# Side-chain replacements in a minibinder against a cyclophilin TM1367-like protein

Target, an archaeal cyclophilin TM1367-like domain-containing protein: MTKKIKIIIKSAKIELNAELYDTETAKKVWEILPFTSSINTWGQEIYYDIPLSPKLSLEPDARANMEVGEIGYWDVGNCMCVFWGKTPASSGDKPVAASPVNVFGKVLDDATVLDAVSGGQEIIVEKNE

Starting binder, 63 residues: QRKPNGHIDLTDDEIEEALEVYRETGDFYKTLKYAAERFYGEDYSADDAIRVADQLKAALAAQ

Predicted starting complex, target first:
Amino acid sequence: MTKKIKIIIKSAKIELNAELYDTETAKKVWEILPFTSSINTWGQEIYYDIPLSPKLSLEPDARANMEVGEIGYWDVGNCMCVFWGKTPASSGDKPVAASPVNVFGKVLDDATVLDAVSGGQEIIVEKNE
Amino acid sequence: QRKPNGHIDLTDDEIEEALEVYRETGDFYKTLKYAAERFYGEDYSADDAIRVADQLKAALAAQ
């Protein structure tokens, strides 16, 4: 059964459905849901601290080249990330992470609504069972 | 020693220390982790780490 989550930024009137892949990172993140955090932006990426302890190691298939809507875990920052377009690391239009991330899910809805967010906004991540 | 959390950039000397690690390892990921822990402490934030990444990438591009 596919794990589904909801990503909510109420101040921006955003509610995104996402699904998690079958990865170790996804399993660990699922176990800590729900949580709230505060977003930071980095181009067309949000990243936010998550209450995961201890930090996870990079998985063998970690990568920096992302697709629009993909969800990653950046072990350097112990944070969850959502990508929807160019970042400061991008050379073209596709998202590029600052360094490799564990890719563990994807947004199912139109992720470009995230253009409306600002740093400091509250984010809620919860199971969508 | 370690910097306070929240928005203090690396100095030129700190950047150079990190770049020496990069020259020895050839590994940006390892360099980034080293610099974040070294200069912000083990409890560094994701924002601290992004600042380090931006500064190191900019410094490498300037060489």
């Amino acid at each position: 059964m596919t794990k589904k989550i909801k990503i909510i930024i109420k101040s921006a009137k955003i509610e995104l459905n996402a699904e998690l892949y079958d990865t170790e990172t996804a399993k660990k993140v699922w176990e800590i849901l729900p949580f709230t955090s505060s977003i930071n932006t980095w181009g067309q990426e949000i990243y936010y601290d998550i209450p995961l302890s201890p930090k996870l190691s990079l998985e063998p298939d970690a990568r920096a080249n992302m697709e629009v809507g993909e969800i990653g875990y950046w072990d350097v920052g112990n944070c969850m990330c959502v990508f929807w377009g160019k970042t400061p690391a991008s050379s073209g239009d596709k998202p590029v992470a600052a360094s490799p991330v564990n890719v563990f899910g994807k947004v199912l809805d139109d992720a470009t609504v995230l253009d409306a967010v600002s740093g400091g906004q509250e984010i809620i991540v919860e199971k969508n069972e | 020693q370690r910097k306070p959390n929240g928005h203090i950039d690396l100095t030129d000397d700190e950047i150079e220390e990190a770049l020496e690690v990069y020259r020895e390892t050839g590994d940006f990921y390892k360099t980034l982790k080293y610099a974040a822990e070294r200069f912000y402490g083990e409890d560094y934030s994701a924002d601290d780490a992004i600042r380090v990444a931006d500064q190191l990438k900019a410094a490498l591009a300037a060489q």

The target site included aromatic strand residues (Trp42, Tyr47, Trp74), a helical stretch (Asp75, Val76, Gly77) and loops carrying Lys55, Leu58 and Ala98 to Pro100. The binder approached it with its second and third helices and the loop between them.

All structures and binding outcomes here came from computational prediction, not from experiment. Each mutant was built on, and compared with, the best design at that point, called the baseline.

## Y44R+D54L

With Y44R+D54L in place, the binder was predicted to far outbind the starting design, and it became the baseline. In the binder's loop, Arg44 kept tyrosine's hydrogen bond to the target's Val76 backbone, but lost the packing and sat near the like-charged Lys55. On helix 3, Leu54 gave up aspartate's hydrogen bond to target Trp42 while still packing there, plausibly a better match for an aromatic surface. Binder Lys33 also gained a salt bridge to target Asp75. Neither replacement could be credited alone.

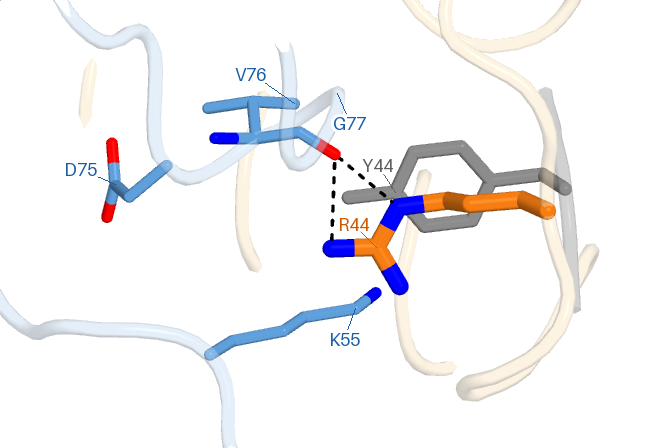
Y44R near target Lys55, Asp75, Val76 and Gly77, with the old side chain gray, the new one orange and target residues blue. These views use one predicted model apiece and draw its polar contacts as dashes; the text counts only contacts that most of the models share.

## A46G+A49V

Under A46G+A49V, predicted affinity fell sharply. On helix 3, Gly46 kept a backbone hydrogen bond to target Asp49 but lost alanine's packing against Tyr47, Gly77 and Cys79. Val49 added target Gly77 to its contacts with Trp74 and Val76, while the binder's Lys33 salt bridge disappeared. Lost packing, crowding or a less stable helix could each have contributed.

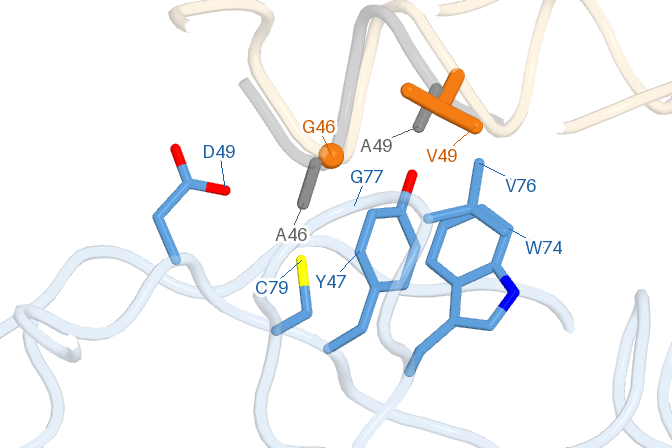
A46G+A49V beside target Tyr47, Trp74, Val76, Gly77 and Cys79.

## Y29N

Y29N came next, and modelled affinity worsened greatly. The binder no longer docked reliably. Its Tyr29, on helix 2, had packed against target Leu58, Asp75, Val76 and Pro100 and hydrogen-bonded to Asp75. Asparagine can form hydrogen bonds too, but probably lacked the ring's reach and surface.

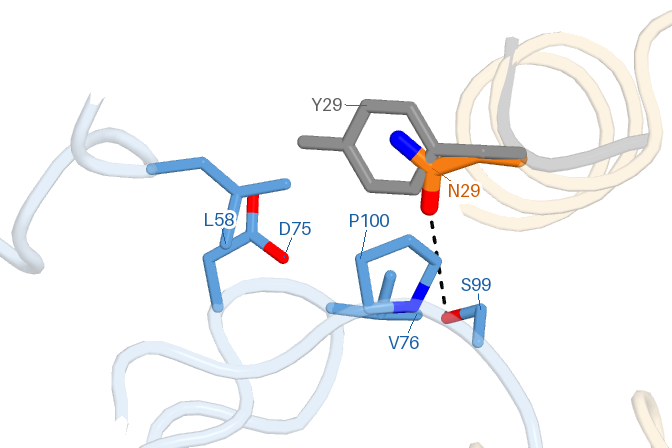
Y29N with target Leu58, Asp75, Val76 and Pro100.

## E42A+A49Q

In the E42A+A49Q mutant, predicted recognition was far poorer than in the baseline, with no dependable binding mode. Binder Glu42, in the loop, had made a backbone hydrogen bond with target Lys55, and binder Ala49 had rested against Trp74 and Val76. A long, polar glutamine may have fitted that hydrophobic spot badly.

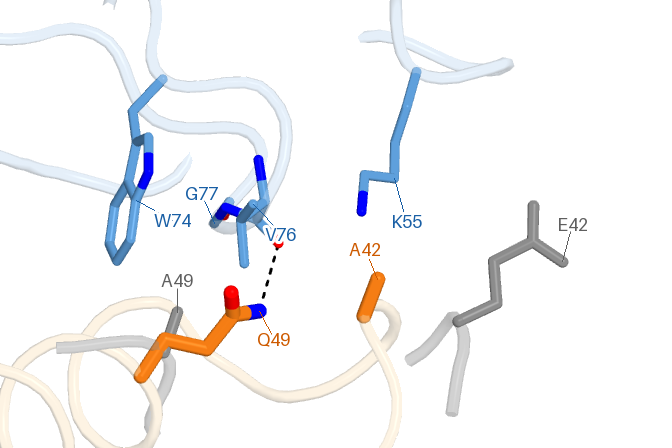
E42A+A49Q near target Lys55, Trp74 and Val76.

## R44D+L54W

The R44D+L54W mutant was dropped, as it was predicted to bind far worse. Binder Asp44 lost arginine's bond to the Val76 backbone and found no lasting partner. The binder shifted to another pose, with its Trp54 leaving target Trp42 for a patch including Asn40, Tyr47, Gly77 and Cys79. The extra contacts evidently did not compensate.

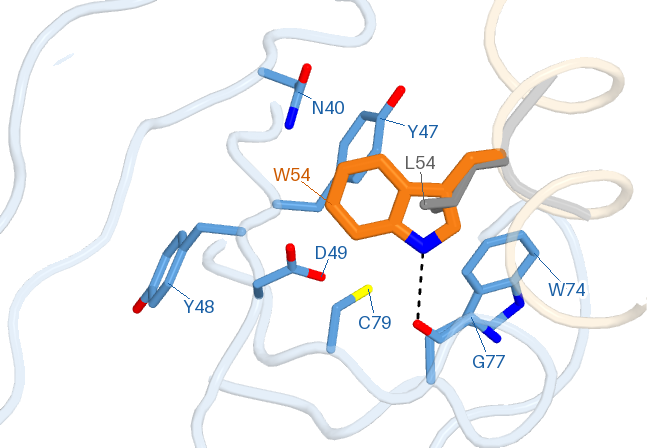
L54W near target Asn40, Tyr47, Gly77 and Cys79, with the old binder overlaid on the new pose.

## A46S+I50R

The A46S+I50R mutant's expected affinity sank far below the baseline, and its placement was uncertain. Both replacements put polar groups where helix 3 had packed: Ala46 against target Tyr47, Gly77 and Cys79, and Ile50 against Trp42, Tyr47 and Trp74. This mutant could not separate their effects.

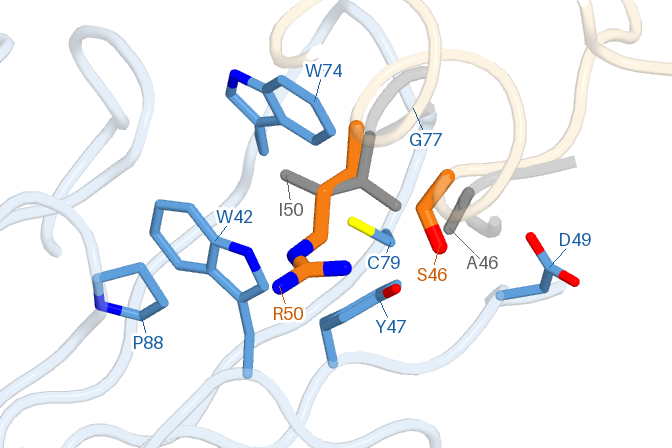
A46S+I50R overlaid on the baseline pose, beside target Trp42, Tyr47, Trp74 and Cys79.

## R44P+L54F

With R44P+L54F, the binder was predicted to underperform the baseline badly. Its Pro44 only grazed the target, losing the bond to Val76, and its Phe54 did not retain leucine's packing on Trp42. A new backbone hydrogen bond from binder Ala46 to target Gly77 was apparently too little in return.

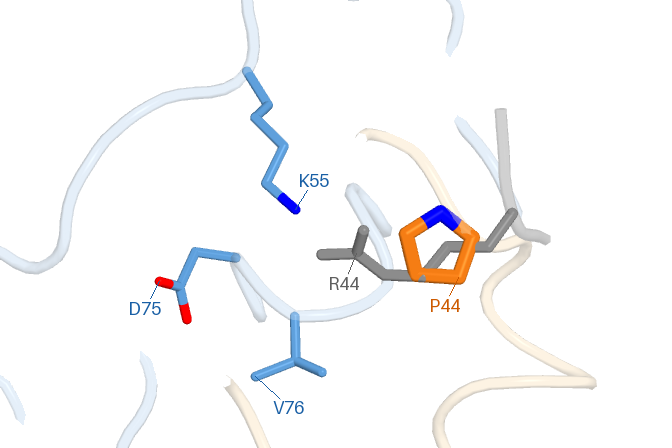
R44P near target Lys55, Asp75 and Val76.

## L32F+K33F

Under L32F+K33F, computed affinity dropped steeply and no convincing complex formed. On helix 2, Leu32 had packed against target Val76 and Lys33 had paired with Asp75. Phenylalanine cannot make that salt bridge, and two rings may have crowded the surface.

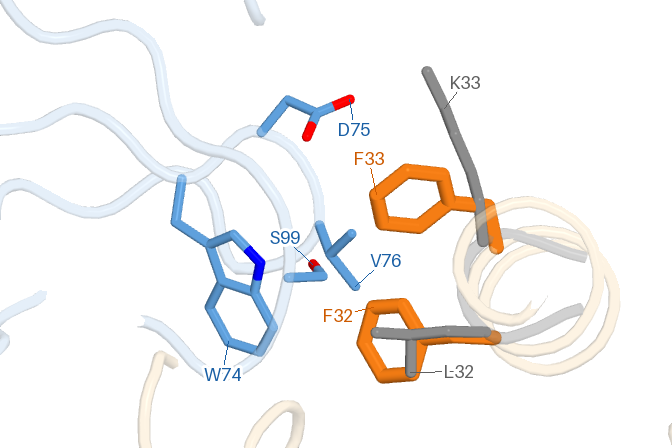
L32F+K33F overlaid on the baseline pose, near target Trp74, Asp75 and Val76.

## E42Y+D47E

For E42Y+D47E, predicted affinity was much worse. Binder Tyr42 packed against target Lys55 in place of the earlier backbone hydrogen bond. On helix 3, Glu47 lost aspartate's bond to target Tyr47, and binder Arg44 also let go of Val76. Losing these polar links may explain the decline.

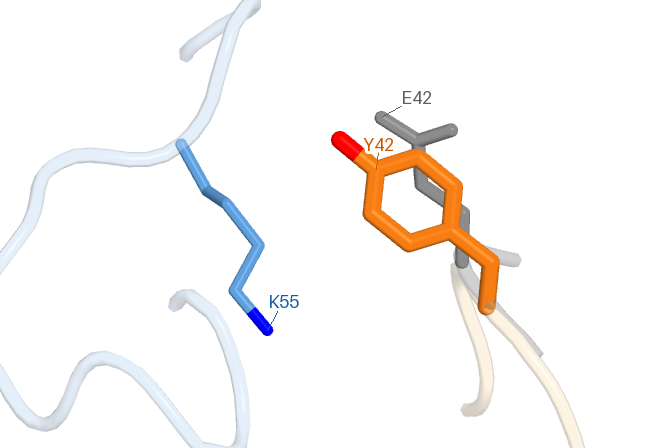
E42Y beside target Lys55.

## I50R

In the I50R mutant, predicted recognition improved, making it the new baseline. Binder Arg50 preserved isoleucine's packing against target Trp42, Tyr47 and Trp74, reached Ala98 and formed a salt bridge with Glu45. Arginine likely suited this spot because it can lie along aromatic rings while presenting its charge to an acid. Binder Phe28, Ala53 and Lys57 also gained contacts.

In hindsight, this implicated the serine in A46S+I50R, at least in that combination.

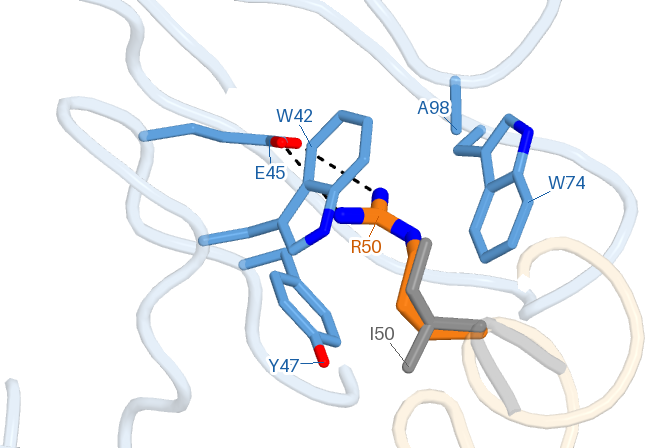
I50R among target Trp42, Glu45, Tyr47, Trp74 and Ala98.

## E42D+R44M

The E42D+R44M mutant was a keeper: it was predicted to bind better and became the baseline. The contacts did not readily explain why, since both loop residues lost their hydrogen bonds and only brushed the target. Removing binder Arg44 may have eased repulsion from target Lys55, although binder Lys33 now lay near that charge.

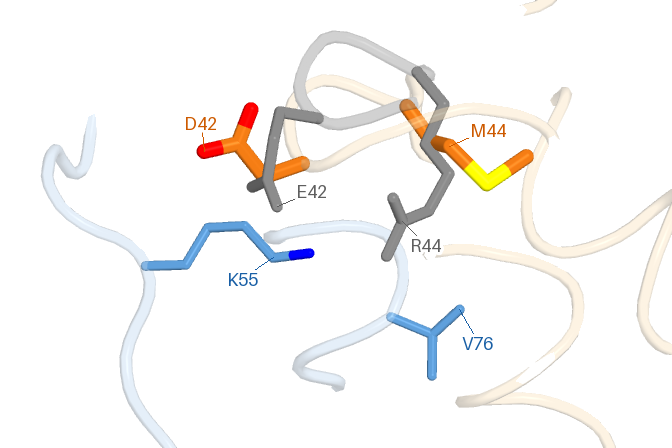
E42D+R44M near target Lys55 and Val76.

## D42Y+A49V

The D42Y+A49V mutant's predicted affinity ended far below the baseline, without a trustworthy pose. Binder Asp42 had only skimmed target Lys55, whereas binder Ala49 had packed against Trp74 and Val76. Every enlargement of that alanine had now fared poorly, suggesting limited room, though each came with a second replacement.

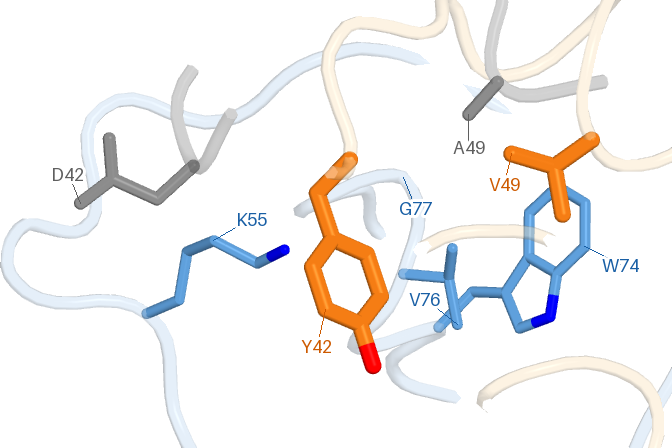
D42Y+A49V near target Lys55, Trp74 and Val76.

## A46E+L54R

With A46E+L54R, the modelled binder fell far short of the baseline and found no reliable position. Its Ala46 had sat against target Tyr47, Asp49 and Cys79, where glutamate would bring bulk and a repelling charge. Arg54 also replaced the leucine that had packed on target Trp42.

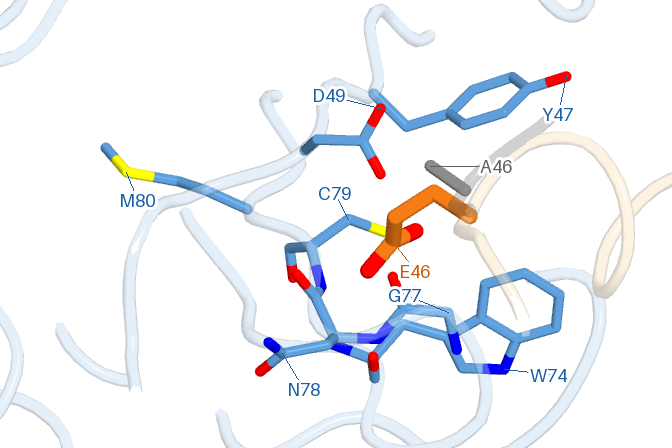
A46E overlaid on the baseline pose, near target Tyr47, Asp49 and Cys79.

## Y29F+D47Q

Under Y29F+D47Q, expected affinity fell heavily and docking became uncertain. Binder Phe29 kept the ring but lacked the hydroxyl for bonding to target Asp75. Because binder Asp47 had by then made only glancing contact, that hydroxyl was the likelier cause.

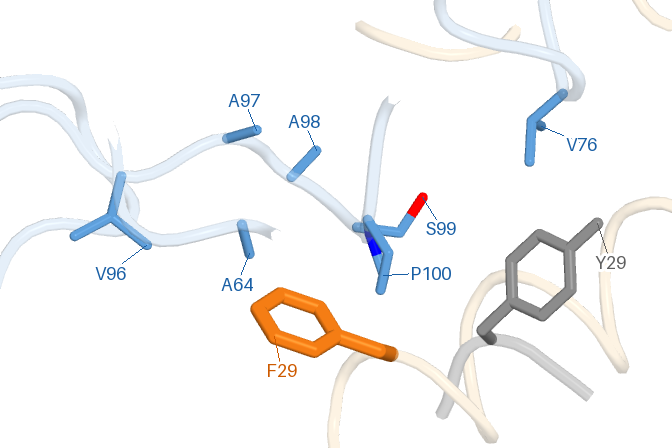
Y29F with target Val76, Ala98, Ser99 and Pro100.

## L32A+M44Y

L32A+M44Y followed, and predicted affinity worsened greatly, with no well-defined complex. Ala32 shortened a binder side chain that had packed on target Val76. Tyr44 restored the original loop residue where methionine had made only light contact. The contacts did not show which mattered more.

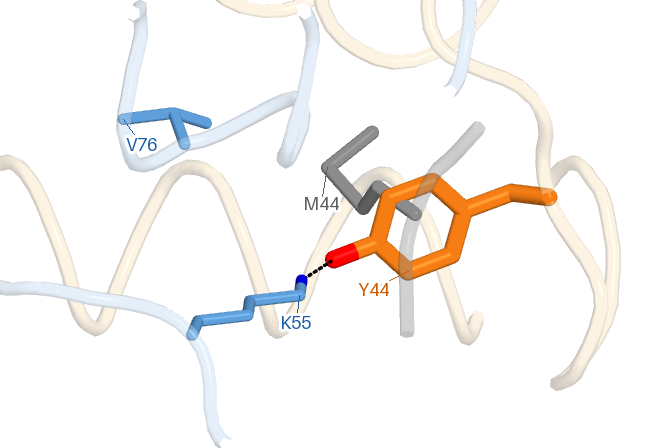
M44Y near target Lys55 and Val76.

## Y29I+S45Y

In the Y29I+S45Y mutant, computed recognition was far poorer, and the binder did not settle convincingly. Its Ile29 was hydrophobic but offered neither tyrosine's ring nor its bond to target Asp75. Tyr45 also added bulk in the binder's loop, where serine had grazed target Asp49 and Gly77.

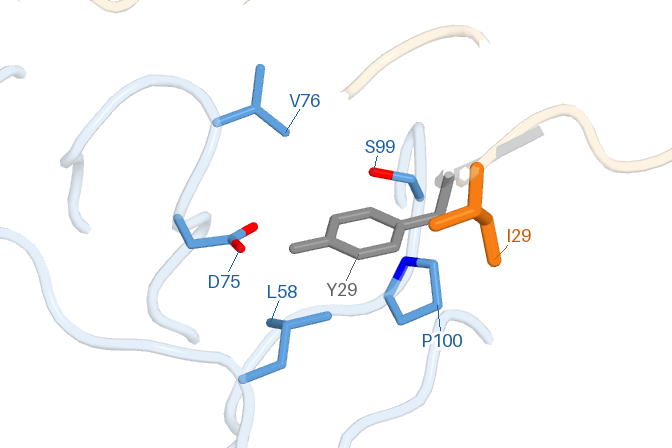
Y29I with target Leu58, Asp75, Val76 and Pro100.

## L32A+R50Q

The L32A+R50Q mutant was set aside, being predicted to bind worse. Binder Ala32 scarcely reached target Val76. Binder Gln50 packed only on Tyr47, losing arginine's contacts with Trp42, Trp74 and Ala98 and the salt bridge to Glu45. The complex persisted, which suggested that L32A alone had not undone docking in L32A+M44Y.

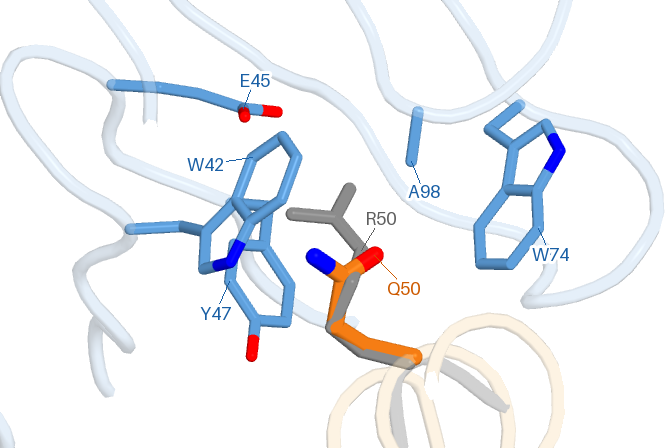
R50Q among target Trp42, Glu45, Tyr47, Trp74 and Ala98.

## What this target wants from a binder

The best design carried E42D+Y44M+I50R+D54L relative to the start. It was predicted to bind far better, with a confidently modelled interface.

Final binder: QRKPNGHIDLTDDEIEEALEVYRETGDFYKTLKYAAERFYGDDMSADDARRVALQLKAALAAQ

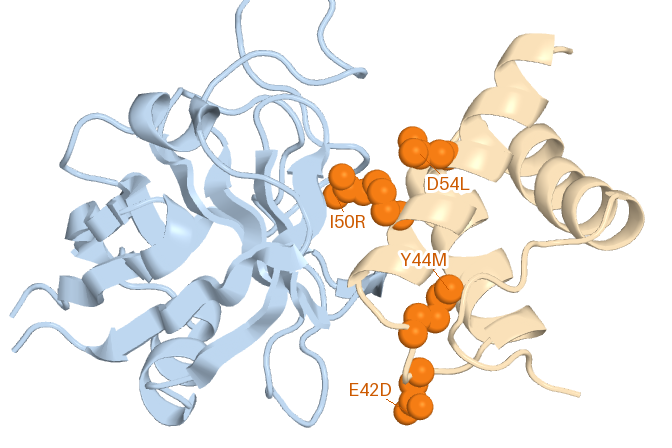
The final complex, with the target pale blue, the binder pale orange and changed side chains as orange spheres.

The predictions favored two anchors, each supported by a single-replacement mutant. Binder Tyr29 combined a ring against target Leu58 and Pro100 with a hydrogen bond to Asp75. Binder Arg50 lay across target Trp42, Tyr47 and Trp74 while pairing with Glu45.

Evidence elsewhere came from paired replacements and was less certain. It favored alanine at binder positions 46 and 49, leucine at 32 and 54 against target Val76 and Trp42 respectively, and Lys33 opposite target Asp75. In the binder's loop, Asp42 and Met44 did well with little direct contact.

The predictions argued against replacing the binder's Tyr29, shortening Arg50, exchanging either interface alanine at 46 or 49, or putting an aromatic or charged residue at 54.